User: An exposed helical tyrosine stands out in the site I am studying on a phosphopantetheine-binding protein from Enterobacterales. The binder is an antibody Fv.

Target: MKILSDINNIKELCSKQINIDKNKFSDKDNLIKLGLDSIGFMQCLYIFQKNGYAITLKDLYLNPTIKGWYKILKNQI

Starting design: VH: QVQLVQSGAEVKKPGSSVKVSCKASGYTSTRYFVSWVRQAPGQGLEWIGGIFVYEGDTNYNAKFQGRVTITVDKSTTTAYMELSSLRSEDTAVYFCARYHFPFDDVSKHVWGQGTTVTVSS VL: DIQMTQSPSSLSASVGDRVTITCKASQSISRFLAWYQQKPGKAPKFLIYALSKLQSGVPDRFSGSGSGTDFTLTISSLQPEDFATYFCQQFNMLPLTFGQGTKLEIK

A model of the two together, with the target as the first chain:
Amino acid sequence: MKILSDINNIKELCSKQINIDKNKFSDKDNLIKLGLDSIGFMQCLYIFQKNGYAITLKDLYLNPTIKGWYKILKNQI
Amino acid sequence: QVQLVQSGAEVKKPGSSVKVSCKASGYTSTRYFVSWVRQAPGQGLEWIGGIFVYEGDTNYNAKFQGRVTITVDKSTTTAYMELSSLRSEDTAVYFCARYHFPFDDVSKHVWGQGTTVTVSS
Amino acid sequence: DIQMTQSPSSLSASVGDRVTITCKASQSISRFLAWYQQKPGKAPKFLIYALSKLQSGVPDRFSGSGSGTDFTLTISSLQPEDFATYFCQQFNMLPLTFGQGTKLEIK
């Protein structure tokens, strides 16, 4: 339940999906442009939902950045 | 081009288990999600769950939680769905499907041929 | 869970007719909707994904439209091979869910 309240945990999840070191991209970078594919989006959705967050693909694609996702997840604690 | 070939039909008694296989053939080097869907006679489609083949992570429809296990054998590119404690209402055709969301090349969305499971007393 | 409700559940129509099938989601799913065609004894066939994008090989008489919670599959001029059951499916959140289906019969 708390695993994704830290923005660095979200960044680490995405870093694994796009195979880019988390220190090599900004929290404001567009994840699609960094190479996050549809499977990566679905994997992130799965992990967020399994951790109890009410989040959808609509939410993830609306602002596909670490900062954007963190803002949504933080507001649901 | 990827094809999904499923195991053959099964006739089972109530209380037993069934394990359906879904083997990918052709080009299979990309990471993907395998979904399991069933269709009871004369009924609609029902999502059972799925697996992220590379990572091995699973997600199950709550209706089947505790009775279903989805696994993958990476060496044979085969996914499995095992349903336990079978009941007559589990009689259905079971499909595997591979797909990419939502902006990927749709030519990579493929369904297996289906596996009929009959549960009869 | 997001519930998908199709209407009508069955429909009879003649060759050449314009046919519409609707699908309503219990909450907004944006464009994350797919349409499937299934003929008796066959696996479903992917028709439309992401609201309105036709699968390769699907005739252009098929179209998808809608937004938010209300979606429509349209066949502009019904052909004999279009006899089938049609399903919508949302992929906005897990679990993935399907509409109950619309059986299209040719008069």
């Amino acid at each position: 339940m708390k695993i994704l309240s830290d923005i660095n945990n979200i960044k680490e999840l995405c870093s694994k999906q796009i195979n880019i070191d988390k220190n090599k991209f900004s929290d404001k970078d567009n994840l699609i442009k960094l190479g996050l594919d549809s499977i990566g989006f679905m994997q992130c959705l799965y992990i967020f939902q399994k951790n109890g967050y009410a989040i959808t693909l609509k939410d993830l694609y609306l602002n596909p950045t670490i900062k954007g996702w963190y803002k949504i997840l933080k507001n649901q604690i | 081009q990827v094809q999904l070939v499923q195991s053959g039909a099964e006739v089972k008694k109530p209380g037993s288990s069934v394990k359906v296989s879904c083997k990918a053939s052709g080009y299979t080097s990309t990471r993907y999600f395998v979904s399991w869907v069933r269709q009871a006679p004369g009924q609609g489609l029902e999502w059972i769950g799925g697996i992220f083949v590379y990572e091995g992570d699973t997600n199950y429809n709550a209706k089947f939680q505790g009775r279903v296990t989805i696994t993958v054998d990476k060496s044979t590119t085969t996914a499995y769905m095992e349903l336990s404690s079978l009941r007559s209402e589990d009689t259905a055709v079971y499909f595997c499907a591979r797909y990419h969301f939502p902006f990927d090349d749709v030519s990579k969305h493929v369904w297996g041929q289906g596996t009929t499971v009959t549960v009869s007393s | 869970d997001i519930q998908m409700t199709q209407s009508p559940s069955s429909l009879s129509a003649s060759v050449g007719d314009r046919v519409t099938i609707t699908c309503k989601a219990s909450q907004s799913i944006s464009r994350f909707l797919a349409w499937y065609q299934q003929k008796p004894g066959k696996a479903p066939k992917f028709l439309i994904y992401a609201l309105s994008k036709l699968q390769s090989g699907v005739p252009d008489r098929f179209s998808g439209s809608g937004s938010g919670t209300d979606f429509t599959l349209t066949i502009s001029s019904l052909q004999p091979e279009d006899f089938a059951t049609y399903f919508c499916q949302q992929f906005n959140m897990l679990p993935l869910t399907f509409g109950q289906g619309t059986k299209l019969e040719i008069k």

How do they meet?

Expert: All structures and outcomes here are model predictions, untested by experiment. Numbering is sequential along each chain; H: and L: mark the binder's heavy and light chains, and target residues are unprefixed.

That tyrosine, Tyr46, lies against H:Phe52, H:Asp57, H:Asn59 and L:Leu94. Nearby, Ile39 and Met42 offer a hydrophobic surface, while the light chain covers Thr56, Leu57 and Lys58.

User: Does H:F52Y with H:N59D impair binding?

Expert: Yes, predicted binding is severely impaired. H:Phe52 originally contacts Ile39, Met42, Gln43 and Tyr46, and H:Asn59 also meets Tyr46. An added hydroxyl and charge may suit this largely nonpolar patch poorly, but the mutant has no reliable pose to inspect.

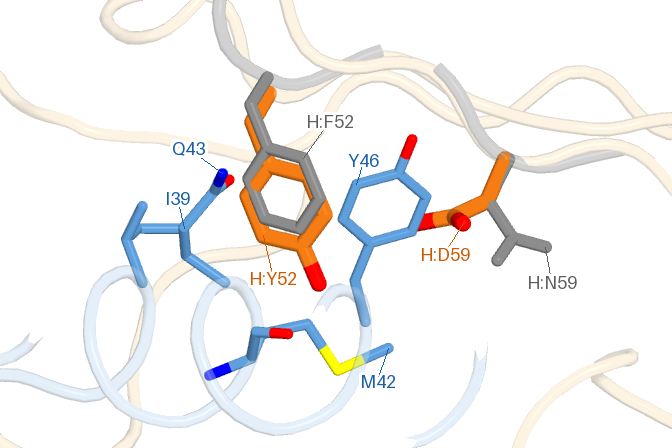
H:F52Y and H:N59D overlaid on the earlier pose near Met42 and Tyr46, with old side chains gray, new ones orange and target residues blue. The close-ups each come from a single predicted structure, whose polar contacts are dashed; only those that persist from model to model count as bonds in the text.

User: Does the mutant with H:F33W, L:M93L and L:L94S hold on as well as before?

Expert: No, it is predicted to hold far less well. H:Phe33 only grazes Ile39, whereas L:Met93 meets Gln49 and Thr56, and L:Leu94 covers Met42 and Tyr46. Serine may sacrifice that hydrophobic cover, though the new arrangement is uncertain.

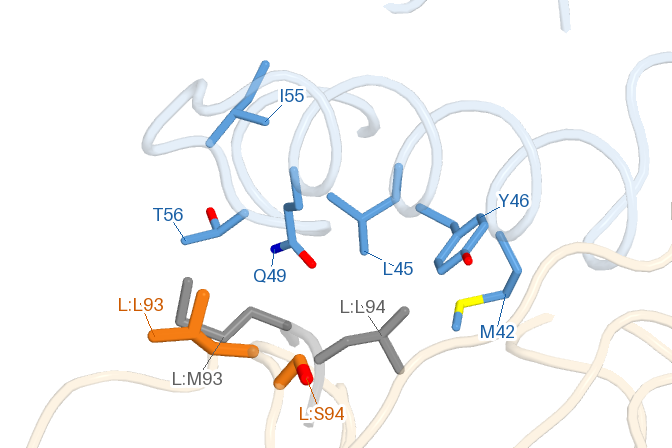
L:L94S and L:M93L beside Met42, Tyr46, Gln49 and Thr56.

User: Should L:S28D with L:N92W go into affinity maturation?

Expert: No; the pair seems to undermine predicted binding badly. L:Ser28 hydrogen-bonds to Lys58, and L:Asn92 to the backbone of Leu57 and Lys58. Tryptophan may be too bulky there, but no dependable pose emerges.

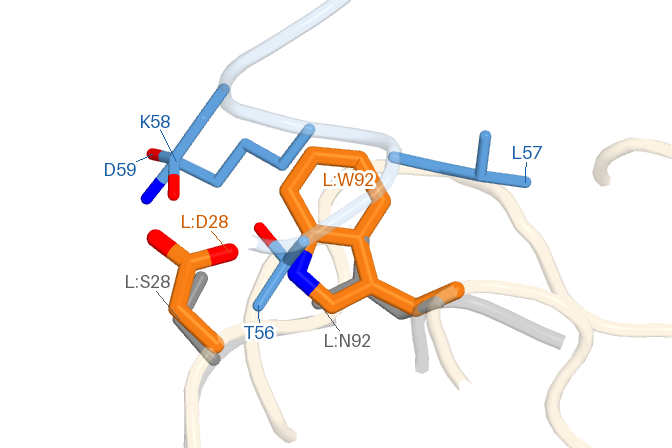
L:S28D and L:N92W overlaid on the earlier pose near Thr56, Leu57 and Lys58.

User: What is the effect of H:P102G, H:D104Y and L:M93Q?

Expert: Negative, in the predictions. Tyrosine loses the hydrogen bond from H:Asp104 to Ser38, and glutamine only brushes Gln49 and Thr56, where methionine rests. Glycine, like proline, hardly reaches Ser38. Either loss could matter.

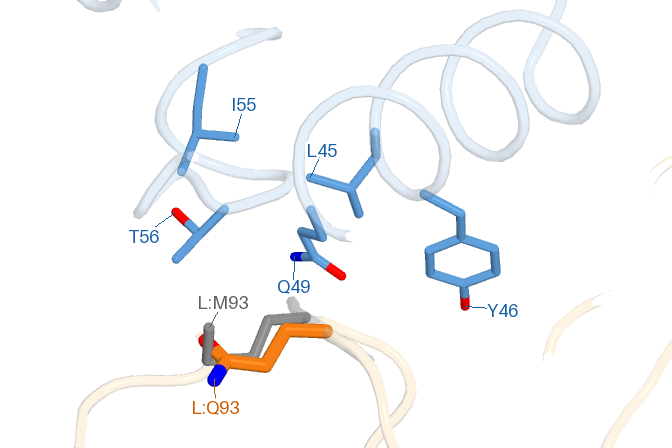
L:M93Q beside Gln49 and Thr56.

User: Say whether L:N92R with L:L96F hurts or helps.

Expert: It hurts modelled binding greatly, leaving the mutant without a credible placement. Arginine may disrupt the bonds from L:Asn92 to the target backbone, while phenylalanine adds bulk where L:Leu96 skims Met42.

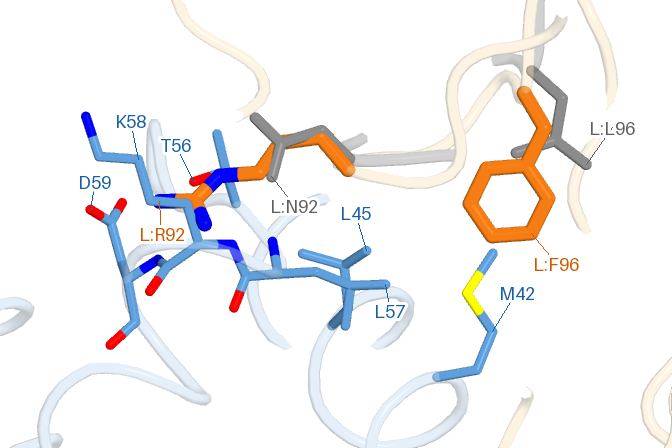
L:N92R and L:L96F overlaid on the earlier pose near Met42, Leu57 and Lys58.

User: How do H:D57T, H:T58L and L:L96R alter recognition?

Expert: Predicted recognition worsens sharply, so the starting design stays. In it, H:Asp57 hydrogen-bonds to Gln43, and the H:Thr58 backbone to Tyr46. The new contacts are unclear, but a charge near hydrophobic Met42 could be costly.

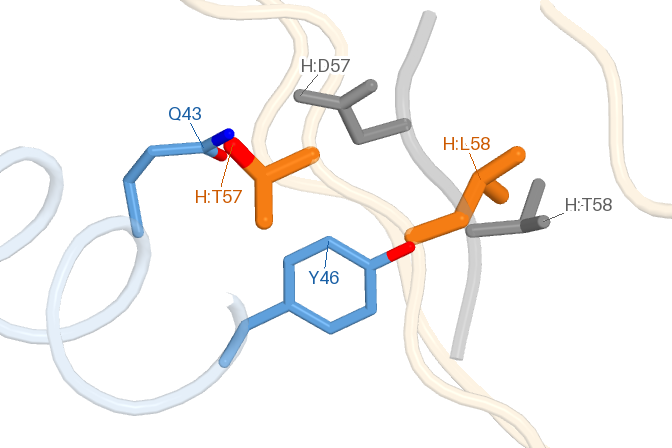
H:D57T and H:T58L overlaid on the earlier pose near Gln43 and Tyr46.

User: Does H:Y54N impair binding?

Expert: No, it improves predicted binding, giving the best design so far. Neither residue contacts the target steadily, but neighbouring H:Glu55 gains a hydrogen bond to Gln17, so the benefit may be indirect.

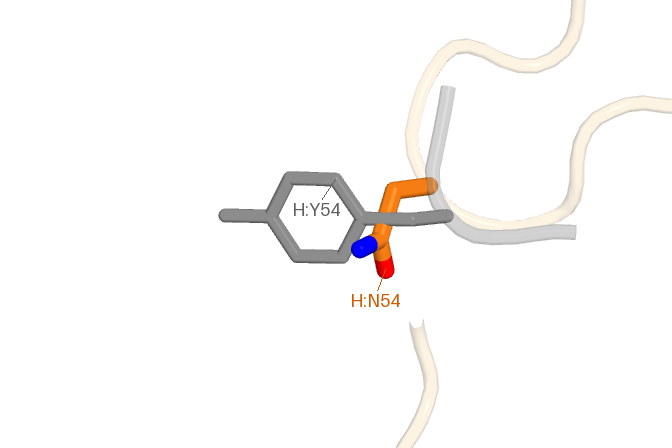
H:Y54N, with no target residue close enough to draw.

User: With H:E55S, H:D57Y and H:T58I added, does it hold on as well?

Expert: Yes, and it is expected to hold even better, so all three carry forward. H:Ser55 hydrogen-bonds to Gln43, replacing glutamate's bond to Gln17. H:Tyr57 gives up aspartate's bond to Gln43 but lies across Gln43, Tyr46 and Ile47, while H:Ile58 keeps the backbone bond to Tyr46. Broader aromatic cover may help offset the loss of contacts from H:Arg31 to Gln17 and H:Phe52 to Tyr46, though no substitution earns credit alone.

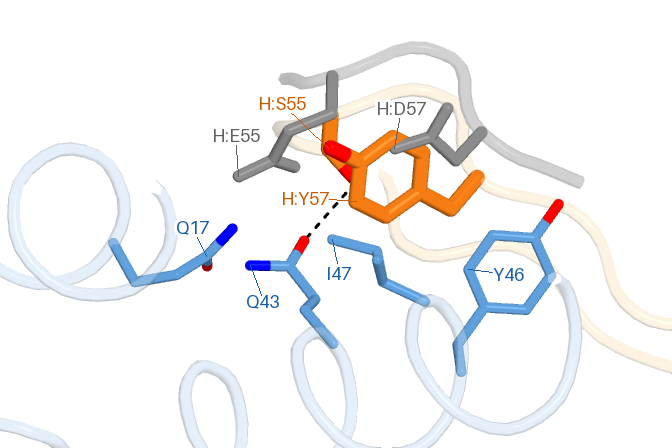
H:D57Y and H:E55S among Gln17, Gln43, Tyr46 and Ile47.

User: Should H:F101Y with L:M93F go into affinity maturation?

Expert: No; computed binding falls far below the best design so far. H:Phe101 presses against Ile39 and Met42, whereas tyrosine merely grazes Met42, suggesting its hydroxyl fits poorly. L:Phe93 keeps methionine's contact with Thr56 but may share the blame.

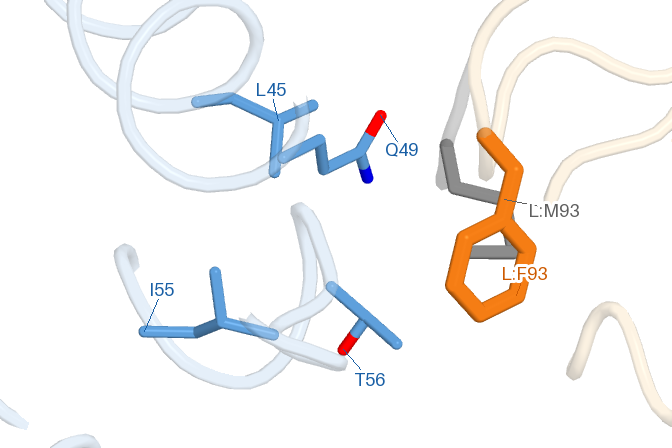
L:M93F beside Gln49 and Thr56.

User: What is the effect of L:N92D?

Expert: Neutral, as modelled, so asparagine stays. Similarly shaped aspartate preserves the Thr56 contact and the bonds to the Leu57 and Lys58 backbone, suggesting that a compact hydrogen-bond acceptor is what matters.

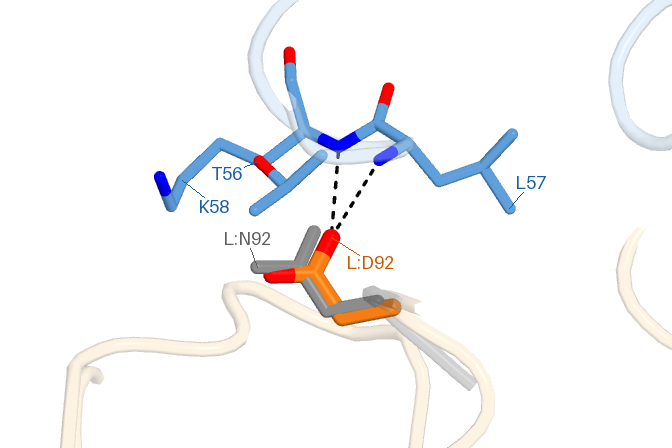
L:N92D beside Thr56, Leu57 and Lys58.

User: Say whether H:Y32N, L:N92S and L:L94T together hurt or help.

Expert: They hurt predicted binding greatly, and the pose shifts. L:Ser92 bonds to the Ser38 backbone instead of Leu57, L:Thr94 leaves Met42 and Tyr46 for Tyr61, and H:Asn32 loses a faint touch on Ile39. Several heavy-chain contacts with Tyr46 also vanish, so the original light-chain residues may help orient the whole binder.

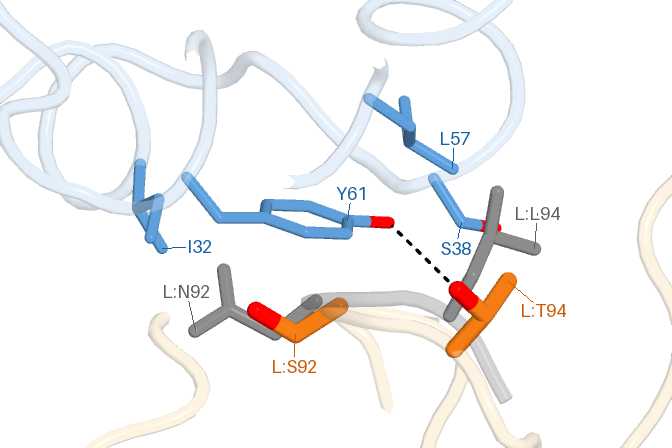
L:N92S and L:L94T near Ser38, Leu57 and Tyr61, with the old binder overlaid on the new pose.

User: How do H:N59W and L:M93Y alter recognition?

Expert: Recognition is predicted to worsen. Tryptophan reaches beyond Tyr46 to Ile47 and Lys50, but H:Tyr57 and H:Ile58 lose their hold on Tyr46, perhaps through crowding. L:Tyr93 meets Thr56 as methionine does.

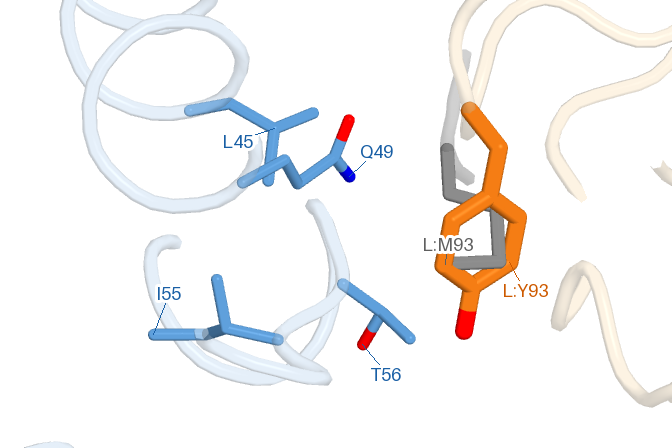
L:M93Y beside Gln49 and Thr56.

User: Does H:P102G with L:R31K impair binding?

Expert: No, predicted binding improves, and both join the best design so far. H:Pro102 has no steady contact, whereas glycine's backbone hydrogen-bonds to Ser38, as does that of H:His100. Removing proline frees a backbone NH and may let the loop settle. H:Asn54 also gains a bond to Gln43, although H:Phe103 leaves Ser38 and Leu57, and L:Lys31 loses arginine's slight touch on Tyr61. Since H:P102G also occurs in an earlier, poorer mutant, context seems to matter.

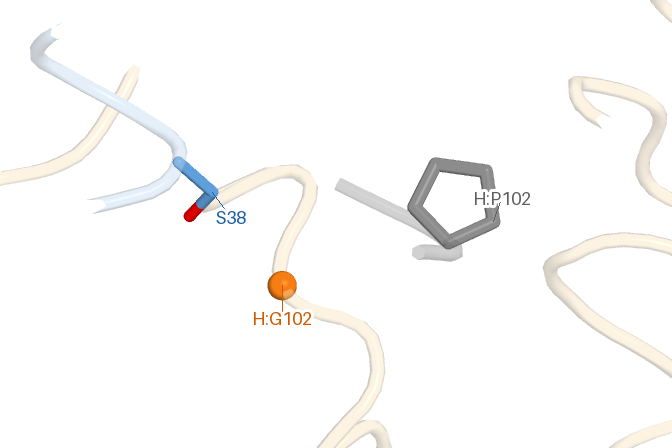
H:P102G beside Ser38, with the old binder overlaid on the new pose.

User: Does the mutant with H:F103L, L:N92F and L:M93Q hold on as well?

Expert: No, its modelled hold is weaker. H:Leu103 loses the Tyr61 contact, and L:Phe92 rests against Leu57 and Lys58 without asparagine's hydrogen bonds. L:Ser28 and L:Ser30 release Lys58. L:Gln93 trades packing against Gln49 and Thr56 for a bond to Gln49, apparently too little compensation.

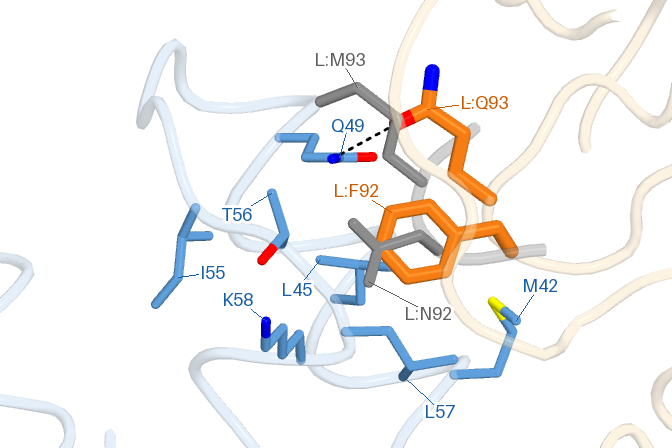
L:N92F and L:M93Q near Gln49, Thr56, Leu57 and Lys58.

User: Should H:N54S with H:F101L go into affinity maturation?

Expert: No; they seem to weaken predicted binding severely. Serine loses the bond to Gln43, and leucine keeps Met42 but loses Ile39. Its backbone bonds to Ser38, while those of H:His100 and H:Gly102 let go. Leucine may be too small to bridge the hydrophobic pair, though its effect is not isolated.

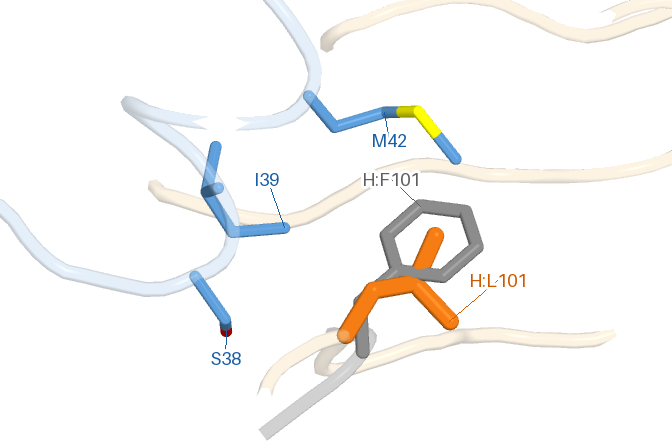
H:F101L beside Ser38, Ile39 and Met42.

User: Which design is best overall?

Expert: The one carrying H:Y54N, H:E55S, H:D57Y, H:T58I, H:P102G and L:R31K, predicted to bind far better than the start.

Final design: VH: QVQLVQSGAEVKKPGSSVKVSCKASGYTSTRYFVSWVRQAPGQGLEWIGGIFVNSGYINYNAKFQGRVTITVDKSTTTAYMELSSLRSEDTAVYFCARYHFGFDDVSKHVWGQGTTVTVSS VL: DIQMTQSPSSLSASVGDRVTITCKASQSISKFLAWYQQKPGKAPKFLIYALSKLQSGVPDRFSGSGSGTDFTLTISSLQPEDFATYFCQQFNMLPLTFGQGTKLEIK

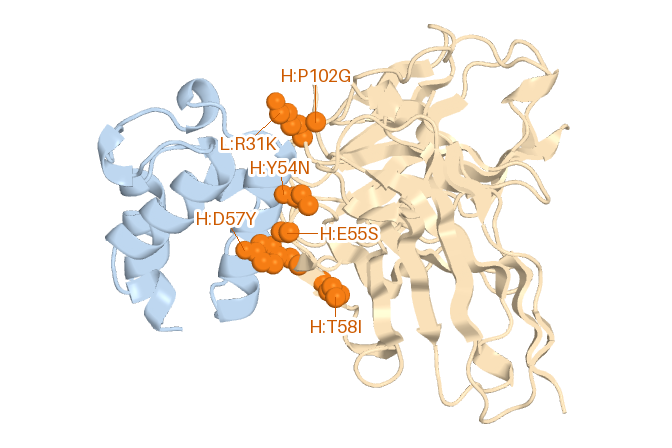
The final complex, with the target pale blue, the binder pale orange and substituted side chains as orange spheres.

User: What does this target want from a binder?

Expert: The predictions favor hydrophobic cover over Ile39, Met42 and Tyr46, supplied by H:Phe52, H:Tyr57, H:Phe101 and L:Leu94. Around it, they favor small polar H:Asn54 and H:Ser55 at Gln43, a flexible backbone at H:Gly102 facing Ser38, and positive H:Arg31 opposite Asp37. Asparagine or aspartate at L:92 suits the Leu57 and Lys58 backbone, with flexible L:Met93 alongside and aromatic L:Phe32 and H:Phe103 against Tyr61.

They disfavor extra polarity on the hydrophobic patch, bulky residues at L:92 or H:59, and smaller side chains at L:94 or H:101. Those cautions come from combined substitutions, so each position's share remains an inference.